The target is a cation efflux protein cytoplasmic domain-containing protein from Leptospira, and the sequence used may cover only one domain. Its site combines a largely hydrophobic helical surface with a neighboring strand whose backbone is open to hydrogen bonding. The binder is a nanobody (VHH) of 126 residues.

Target sequence: MGFDFSDEYKEIVQNILSDRFSQVSKVYDLKARSKGERKFLEFRLEFKKDVQPLDYPKILGSLLDDLKQEFPYTEIIIYPNQG

Starting nanobody: QVQLVESGGGLVQPGGSLRLSCAASGFSLFDDENYYVGWFRQAPGQGLEAVAAIAAIGDNTYYADSVKGRFTISRDNSKNTLYLQMNSLRAEDTAVYYCAAWDKNVVVAYGVFLYWGQGTLVTVSS

Here is the predicted structure of the unmutated complex.
């Protein structure tokens, strides 16, 4: 049993991406829910075509840091697309 | 026990060369098509900078602009070891160098890297 707040979380994630992560072309299949005090955020992400695999860790690390700050106590899973 | 161990760092003069090694134990570094393996570095007071990467399967290599033409990433699958040949070293290459592996398809809250080592210090100074 849990609450589904995917629409609210999607807007927040999209704002973070548009503000600071121009290397990301889109986010989709976002799911956000809670079960008791545990929160879950999961989504797919597509990089722009010119982003190299070498750059993925820095971009994703920064994004993960921002998401942890915005969504404390939340298990986060990101599925980046392959180029 | 799963480990990445970097070695080969040291003190070297500008224009010199070093070869870094990263030996993996407890898992196979180069048998998953979803993995990239690479070198990252951190200078004092700076954030982590990507240096070079190689696909775990295949021959695709990637380099930061700051090291292209001077550094070469390579691997030896039979020794489960990643290498970084560093030529024409400059003072700005001074950093702790880390070997790391990541999954191109999944990132979790624990961090981007599946594995990374303790680092090896490279100092380029007269």
């Amino acid at each position: 049993m849990g609450f589904d707040f995917s629409d609210e979380y999607k807007e927040i994630v999209q704002n973070i991406l548009s503000d600071r992560f121009s290397q990301v072309s889109k986010v989709y299949d976002l799911k956000a829910r809670s079960k008791g005090e545990r929160k879950f955020l999961e989504f797919r992400l597509e990089f722009k075509k010119d982003v190299q695999p070498l750059d993925y860790p820095k971009i994703l690390g920064s994004l993960l840091d921002d998401l942890k700050q915005e969504f404390p106590y939340t298990e986060i899973i990101i599925y980046p697309n392959q180029g | 026990q799963v480990q990445l161990v970097e070695s080969g760092g040291g003190l070297v003069q500008p224009g010199g060369s070093l070869r870094l090694s990263c030996a993996a134990s407890g898992f196979s570094l180069f048998d998953d098509e979803n993995y990239y393996v690479g070198w990252f570095r951190q200078a004092p007071g700076q954030g982590l900078e990507a240096v070079a990467a190689i696909a775990a399967i295949g021959d695709n290599t990637y380099y930061a602009d700051s090291v292209k033409g001077r550094f070469t990433i390579s691997r030896d699958n039979s020794k489960n070891t990643l290498y970084l040949q560093m030529n024409s070293l400059r003072a700005e290459d001074t950093a702790v160098y880390y070997c790391a592996a990541w999954d191109k398809n999944v990132v979790v809250a624990y961090g981007v890297f599946l594995y990374w080592g303790q680092g090896t210090l490279v100092t380029v100074s007269s």

All structures and binding outcomes here come from computation, not measurement. Numbering is sequential along each chain rather than by an antibody scheme.

At the start, nanobody framework and CDR residues cover target Q52, P53, L54 and P57, while CDR3 also reaches target L60, K68 and the strand from I76 to Y79. Each step makes replacements in the incumbent, the best nanobody so far, and is compared with it.

## Step 1: Y36->F and V107->L

Binder Y36 in CDR1 rests on target P53, while V107 in CDR3 meets target L60 and pairs its backbone with I78. By the model, the variant is far less likely to bind, and it has no reliable placement. The lost hydroxyl or the longer leucine could be responsible, but their effects are not separated.

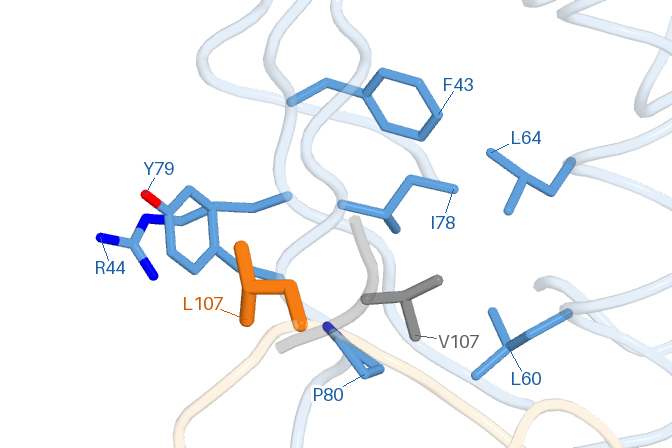
V107->L is overlaid on the earlier pose, with the old side chain gray, the new one orange and target residues, including L60, L64 and I78, blue. Dashes in these pictures mark polar contacts in a single prediction; a bond that most other predictions lack is treated as absent in the text.

## Step 2: W102->F

The CDR3 tryptophan lies against target P57. Replacing it with phenylalanine is computed to be strongly unfavorable. The binding geometry becomes uncertain, which suggests that a smaller aromatic ring cannot stand in for the broad indole against this proline.

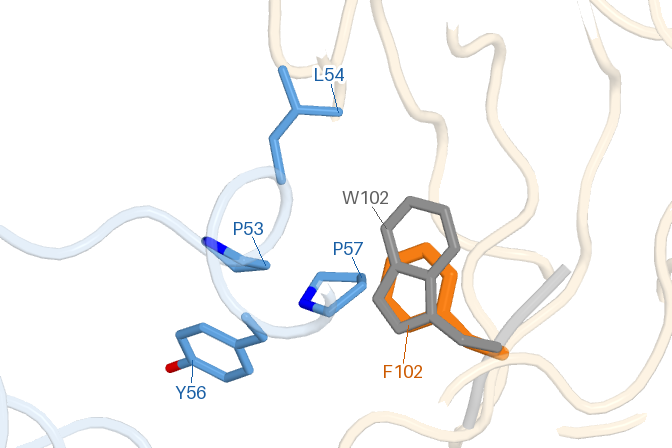
W102->F is shown with target P53, L54, Y56 and P57.

## Step 3: K104->W and N105->L

Both CDR3 residues graze target P80 and Q82, with K104 also near target Y56 and N105 near I78 and Y79. The model makes this variant less likely to bind, so the starting design stays. No dependable pose emerges, and these peripheral positions may offer too little burial for two hydrophobic side chains.

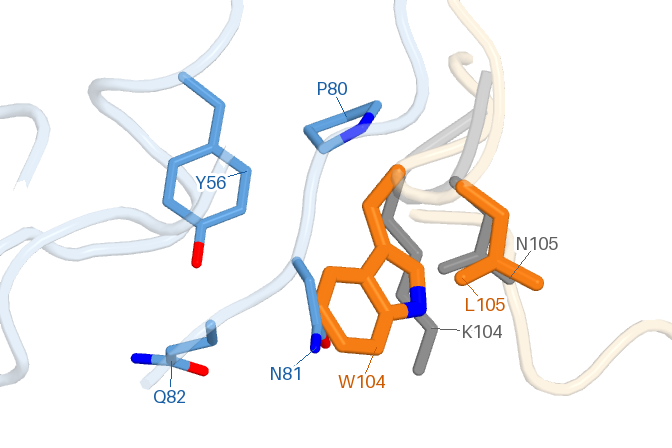
K104->W and N105->L appear with target Y56, P80, N81 and Q82.

## Step 4: K104->G and V108->R

Binder K104 sits at the fringe of target Y56, P80 and Q82, and V108 only brushes target L64 and I76. The pair is computed to be favorable and is carried forward.

G104 remains marginally in reach of target P80, while R108 skims target L64, I76 and now I77. These faint contacts do not explain the gain. Glycine may ease the loop's conformation, or arginine may suit a partly exposed position better than valine.

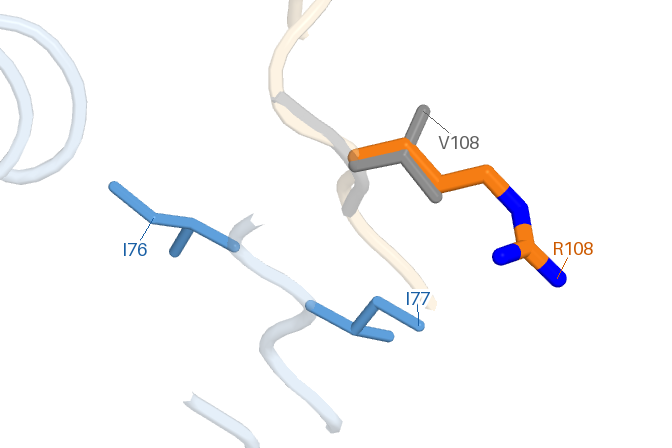
V108->R is shown beside target I76 and I77.

## Step 5: D103->N and V106->E

In CDR3, D103 has no persistent partner on the target, and V106 leans on target Y79. With both replaced, the nanobody is more likely to bind, by the model, and becomes the incumbent.

E106 lies against target I77 as well as Y79. Elsewhere, binder R108 settles onto target I77, and W102 gains a hydrogen bond to the backbone of target P53. Moving a negative charge along the loop may help seat it, although neither replacement can be credited alone.

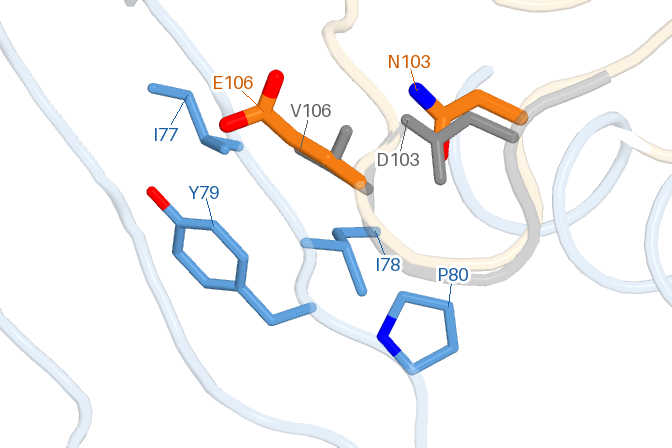
V106->E and D103->N appear with target I77, I78, Y79 and P80.

## Step 6: A109->S

Binder A109 in CDR3 nestles against target K68 and I76, and its backbone hydrogen-bonds to K68 and to the I76 backbone. Serine is computed to be favorable here and joins the incumbent.

S109 keeps both bonds and adds one from its hydroxyl to the backbone of target I76. The alanine's packing is lost, as is the contact of binder E106 with target I77. The extra bond, made with little added bulk, plausibly outweighs those losses.

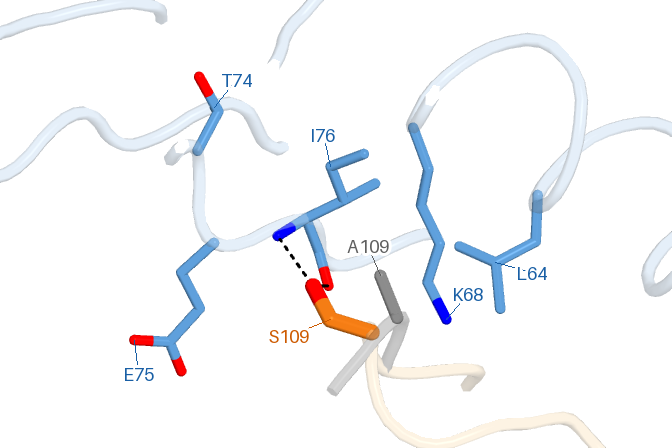
A109->S is shown among target L64, K68, T74, E75 and I76.

## Step 7: E106->R and S109->R

Binder E106 contacts target Y79, and S109 hydrogen-bonds to target K68 and I76. The double replacement is computed to be highly unfavorable and is dropped.

R106 nevertheless touches target I77 and Y79, and R109 presses on target K68 and P72 while bonding to the backbones of F71, P72 and T74. Binder R108 loses its contact with target I77. Three closely spaced arginines near a target lysine may carry an electrostatic cost that the added contacts cannot repay.

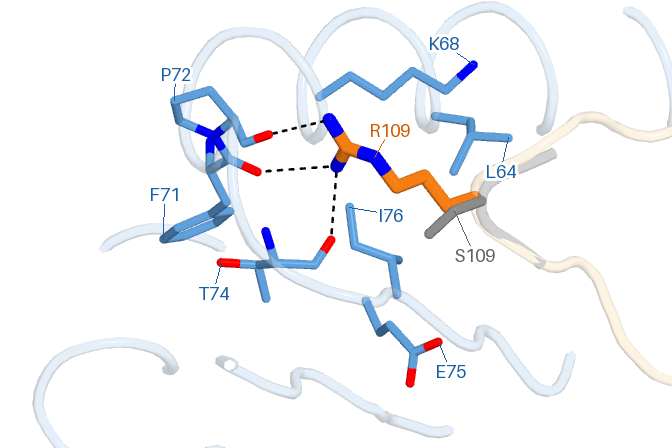
S109->R appears with target K68, F71, P72, T74 and I76.

## Step 8: R108->V

In the incumbent, R108 forms a salt bridge with target E75 and lies along I77. Restoring the original valine leaves the design much less likely to bind, by the model. V108 contacts target L60 instead of either partner. This isolated change supports a role for arginine, probably through both its charge and its reach.

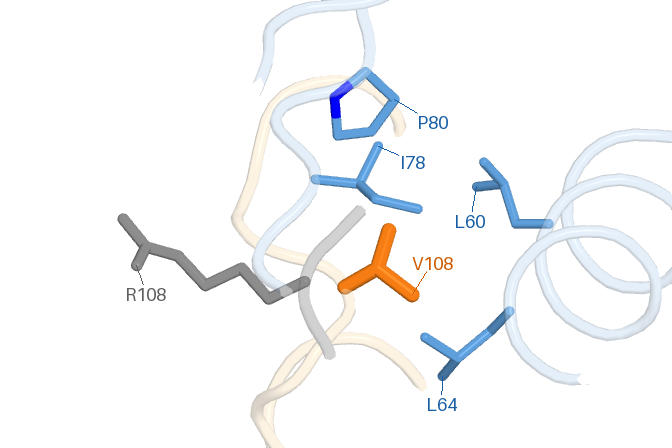
R108->V is shown with target L60, L64, I78 and P80, the old binder overlaid on the new pose.

## Step 9: S109->D

Binder S109 bonds to target K68 and I76, its hydroxyl engaging the I76 backbone. Aspartate is computed to be very unfavorable, and the complex has no well-defined arrangement. A carboxylate cannot donate a hydrogen bond as serine does, and it may also be repelled by target E75.

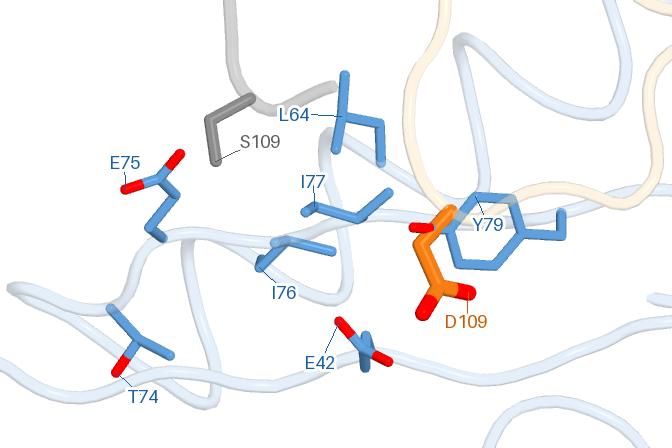
S109->D is overlaid on the earlier pose near target T74, E75 and I76.

## Step 10: R108->W

Tryptophan takes the place of the arginine that engages target E75 and I77. According to the model, binding becomes far less likely. The new contacts cannot be assigned, but a bulky neutral ring cannot keep the salt bridge, a likely source of the penalty.

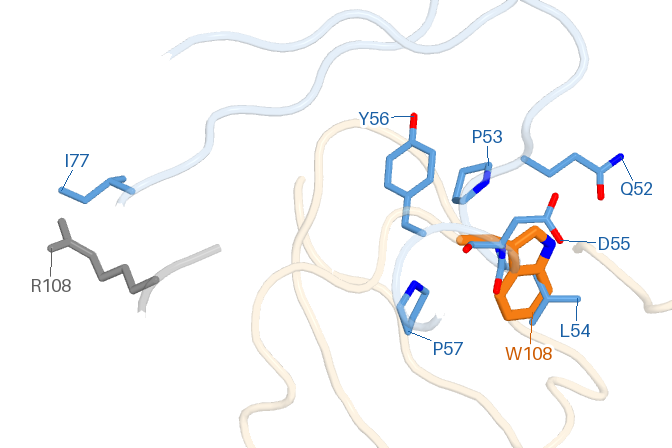
R108->W is overlaid on the earlier pose, with target residues including Y56, P57 and I77.

## Step 11: N105->F and V107->E

Binder N105 lightly contacts target I78, Y79 and P80, while V107 sits against target L60 and pairs with the I78 backbone. Together the replacements are computed to be strongly unfavorable, with no trustworthy placement. A charge beside the target leucine is a plausible cause, though the phenylalanine may contribute.

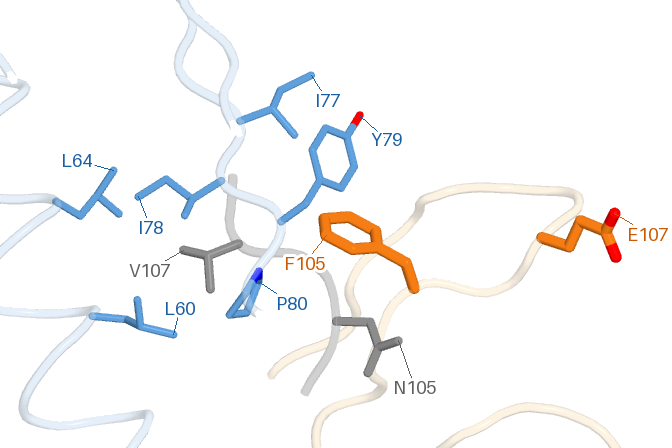
N105->F and V107->E are overlaid on the earlier pose near target L60, I78, Y79 and P80.

## Step 12: V107->G and G111->S

Binder V107 engages target L60 and I78, and G111, also in CDR3, just reaches target L64. The resulting nanobody is much less likely to bind, by the model, and its position is unresolved. Glycine at 107 removes a hydrophobic side chain and may loosen the backbone pairing, while serine at 111 could strain the loop.

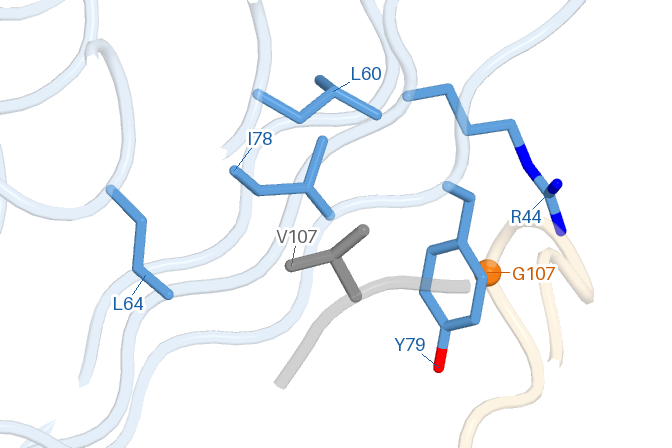
V107->G is overlaid on the earlier pose beside target L60, L64 and I78.

## Step 13: Y62->S and R108->K

Binder Y62 in CDR2 spans target Q52, P53 and L54, and R108 holds target E75 and I77. This combination is computed to be markedly unfavorable.

S62 retains only target L54, and K108 keeps target I77 without the salt bridge. Either loss could matter, and in this variant a positive charge alone does not reproduce the arginine's interactions.

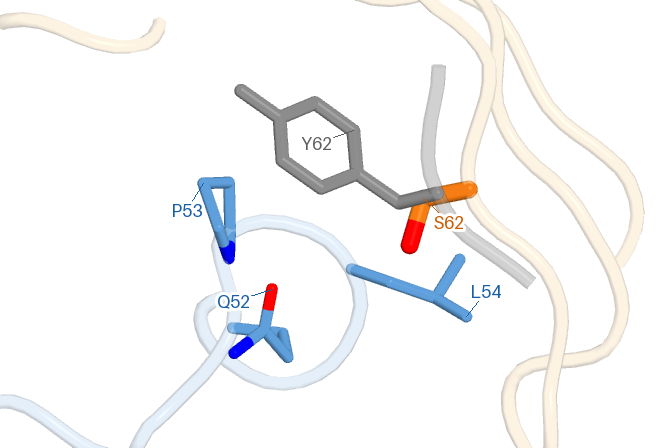
Y62->S appears with target Q52, P53 and L54.

## Step 14: R108->F and V112->I

Binder R108 meets target E75 and I77, while V112 in CDR3 fits against target P57 and L60. The model finds the variant far less likely to bind and gives it no clear orientation. Phenylalanine cannot pair with the glutamate, and isoleucine may crowd the helix, so either could account for the decline.

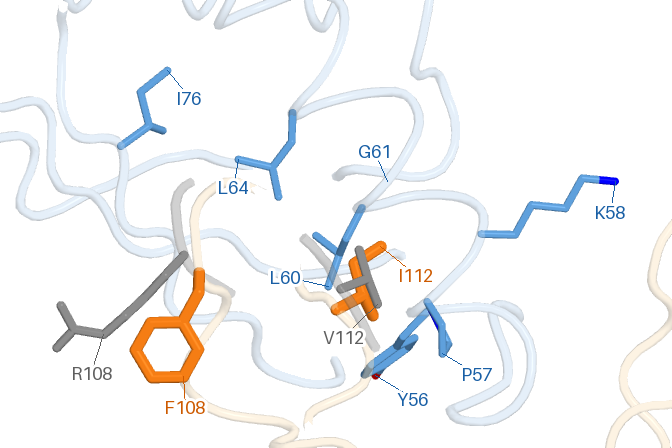
V112->I and R108->F are shown with target P57, L60, G61, L64 and I76.

## Step 15: Y62->R and G111->K

Binder Y62 covers target Q52, P53 and L54, whereas G111 makes only glancing contact with target L64. Introducing the two basic residues is computed to be very unfavorable.

R62 keeps target L54 and forms a salt bridge with D55, but K111 finds no lasting partner. The nanobody shifts, and its framework residue A50 leaves target L54. The new charge pair apparently fails to offset the lost packing.

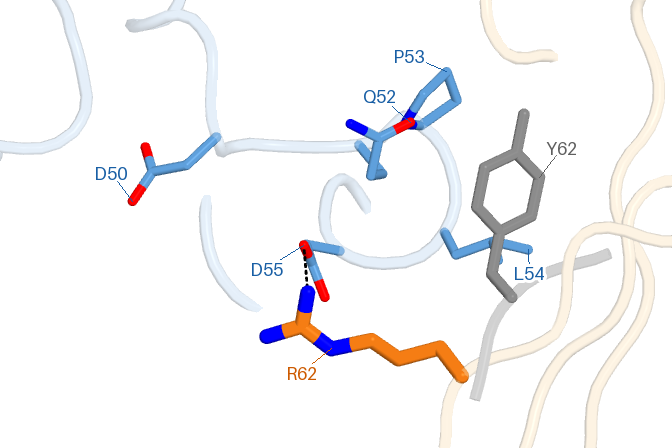
Y62->R appears with target D50, Q52, P53, L54 and D55.

## Step 16: V107->N and V112->P

Both binder valines touch target L60, with V107 also bonded to target I78 and V112 resting on P57. Binding is much less likely after these replacements, by the model, and no pose is reliable. Asparagine brings polarity to a hydrophobic patch and proline restricts the backbone, either of which might unseat CDR3.

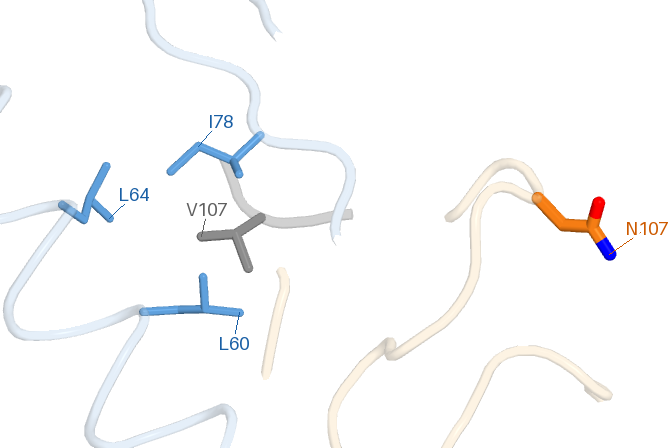
V107->N is overlaid on the earlier pose near target L60, L64 and I78.

## Step 17: W102->V

Valine replaces the tryptophan that covers target P57. The change is computed to be strongly unfavorable and leaves the interface undefined. Taken with the phenylalanine result, it suggests that this position needs the size and shape of the indole, beyond simple hydrophobicity.

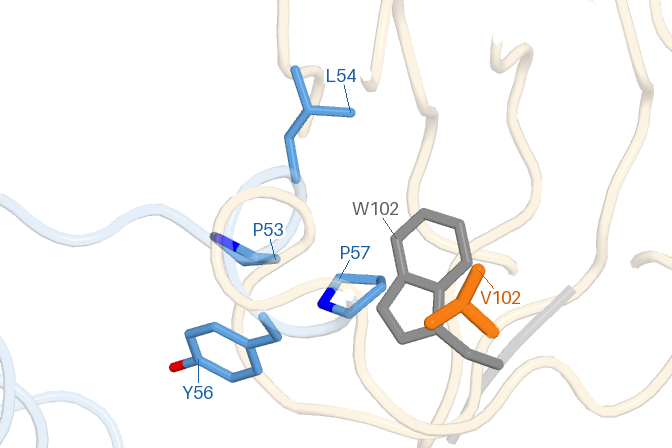
W102->V is overlaid on the earlier pose with target P53, L54, Y56 and P57.

## Step 18: W102->V and E106->W

Binder W102 and E106 contact target P57 and Y79, respectively. By the model, this design is far less likely to bind, and its contacts remain uncertain. W102->V alone already carries a large penalty, and a tryptophan farther along the loop evidently does not rescue it.

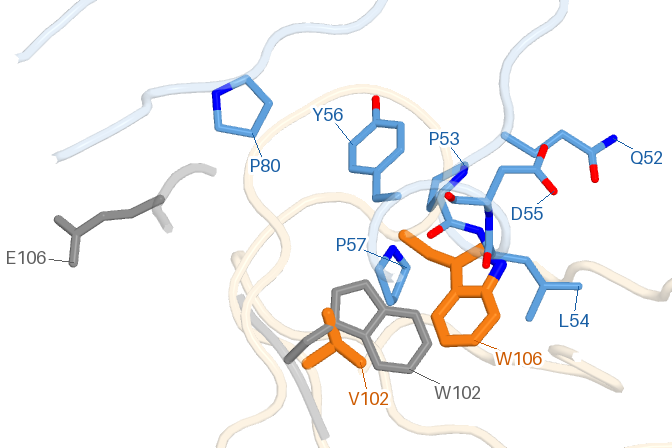
E106->W and W102->V are overlaid on the earlier pose with target P53, Y56, P57 and P80.

## Step 19: Y62->W

The CDR2 tyrosine lies across target Q52, P53 and L54. Enlarging it to tryptophan is computed to be highly unfavorable, so the incumbent stands. W62 keeps target Q52 and L54 but loses P53. Serine and arginine also lose that contact, suggesting that tyrosine's fit against the proline matters.

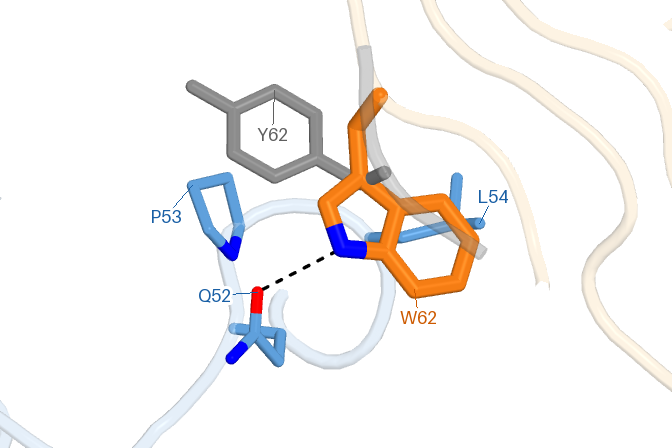
Y62->W is shown with target Q52, P53 and L54.

## The final design and what the target favors

The best design is the incumbent from step 6, carrying D103->N, K104->G, V106->E, V108->R and A109->S, all in CDR3. By the model, it is far more likely to bind than the starting nanobody, and its interface is predicted with confidence.

Final nanobody: QVQLVESGGGLVQPGGSLRLSCAASGFSLFDDENYYVGWFRQAPGQGLEAVAAIAAIGDNTYYADSVKGRFTISRDNSKNTLYLQMNSLRAEDTAVYYCAAWNGNEVRSYGVFLYWGQGTLVTVSS

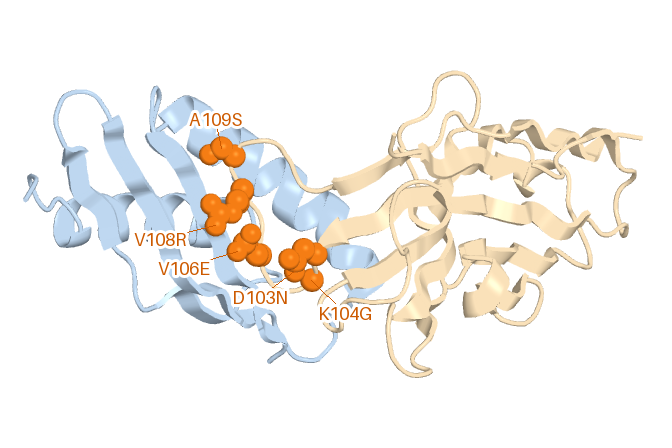
The whole final complex shows the target in pale blue and the binder in pale orange, with side chains that differ from the start as orange spheres.

On the helical surface, the predictions favor the original aromatic and small hydrophobic residues. Binder Y36 and Y62 cover target P53, and binder A50, A53 and Y62 surround target L54. Binder F40, W102, V112 and F113 gather around target P57, while V107 and V112 meet target L60. Single replacements support tyrosine at 62 and tryptophan at 102. The evidence for Y36 and the two valines comes only from paired replacements, and the other positions in this group are untested.

Along the strand, the predictions favor backbone pairing of binder V107 and S109 with target I78 and I76. They prefer a small hydrogen-bond donor at 109 and an arginine at 108 that reaches target E75 and I77. Glutamate at 106, against target Y79, belongs to a favorable pair, as do binder N103 and G104, but their individual effects are unknown.

The predictions disfavor shrinking binder W102, exchanging Y62, making 108 hydrophobic or placing a charge at 109, and every tested pair that alters V107 fares poorly. Extra hydrogen bonds or a new salt bridge are not enough in the variants that also give up existing packing.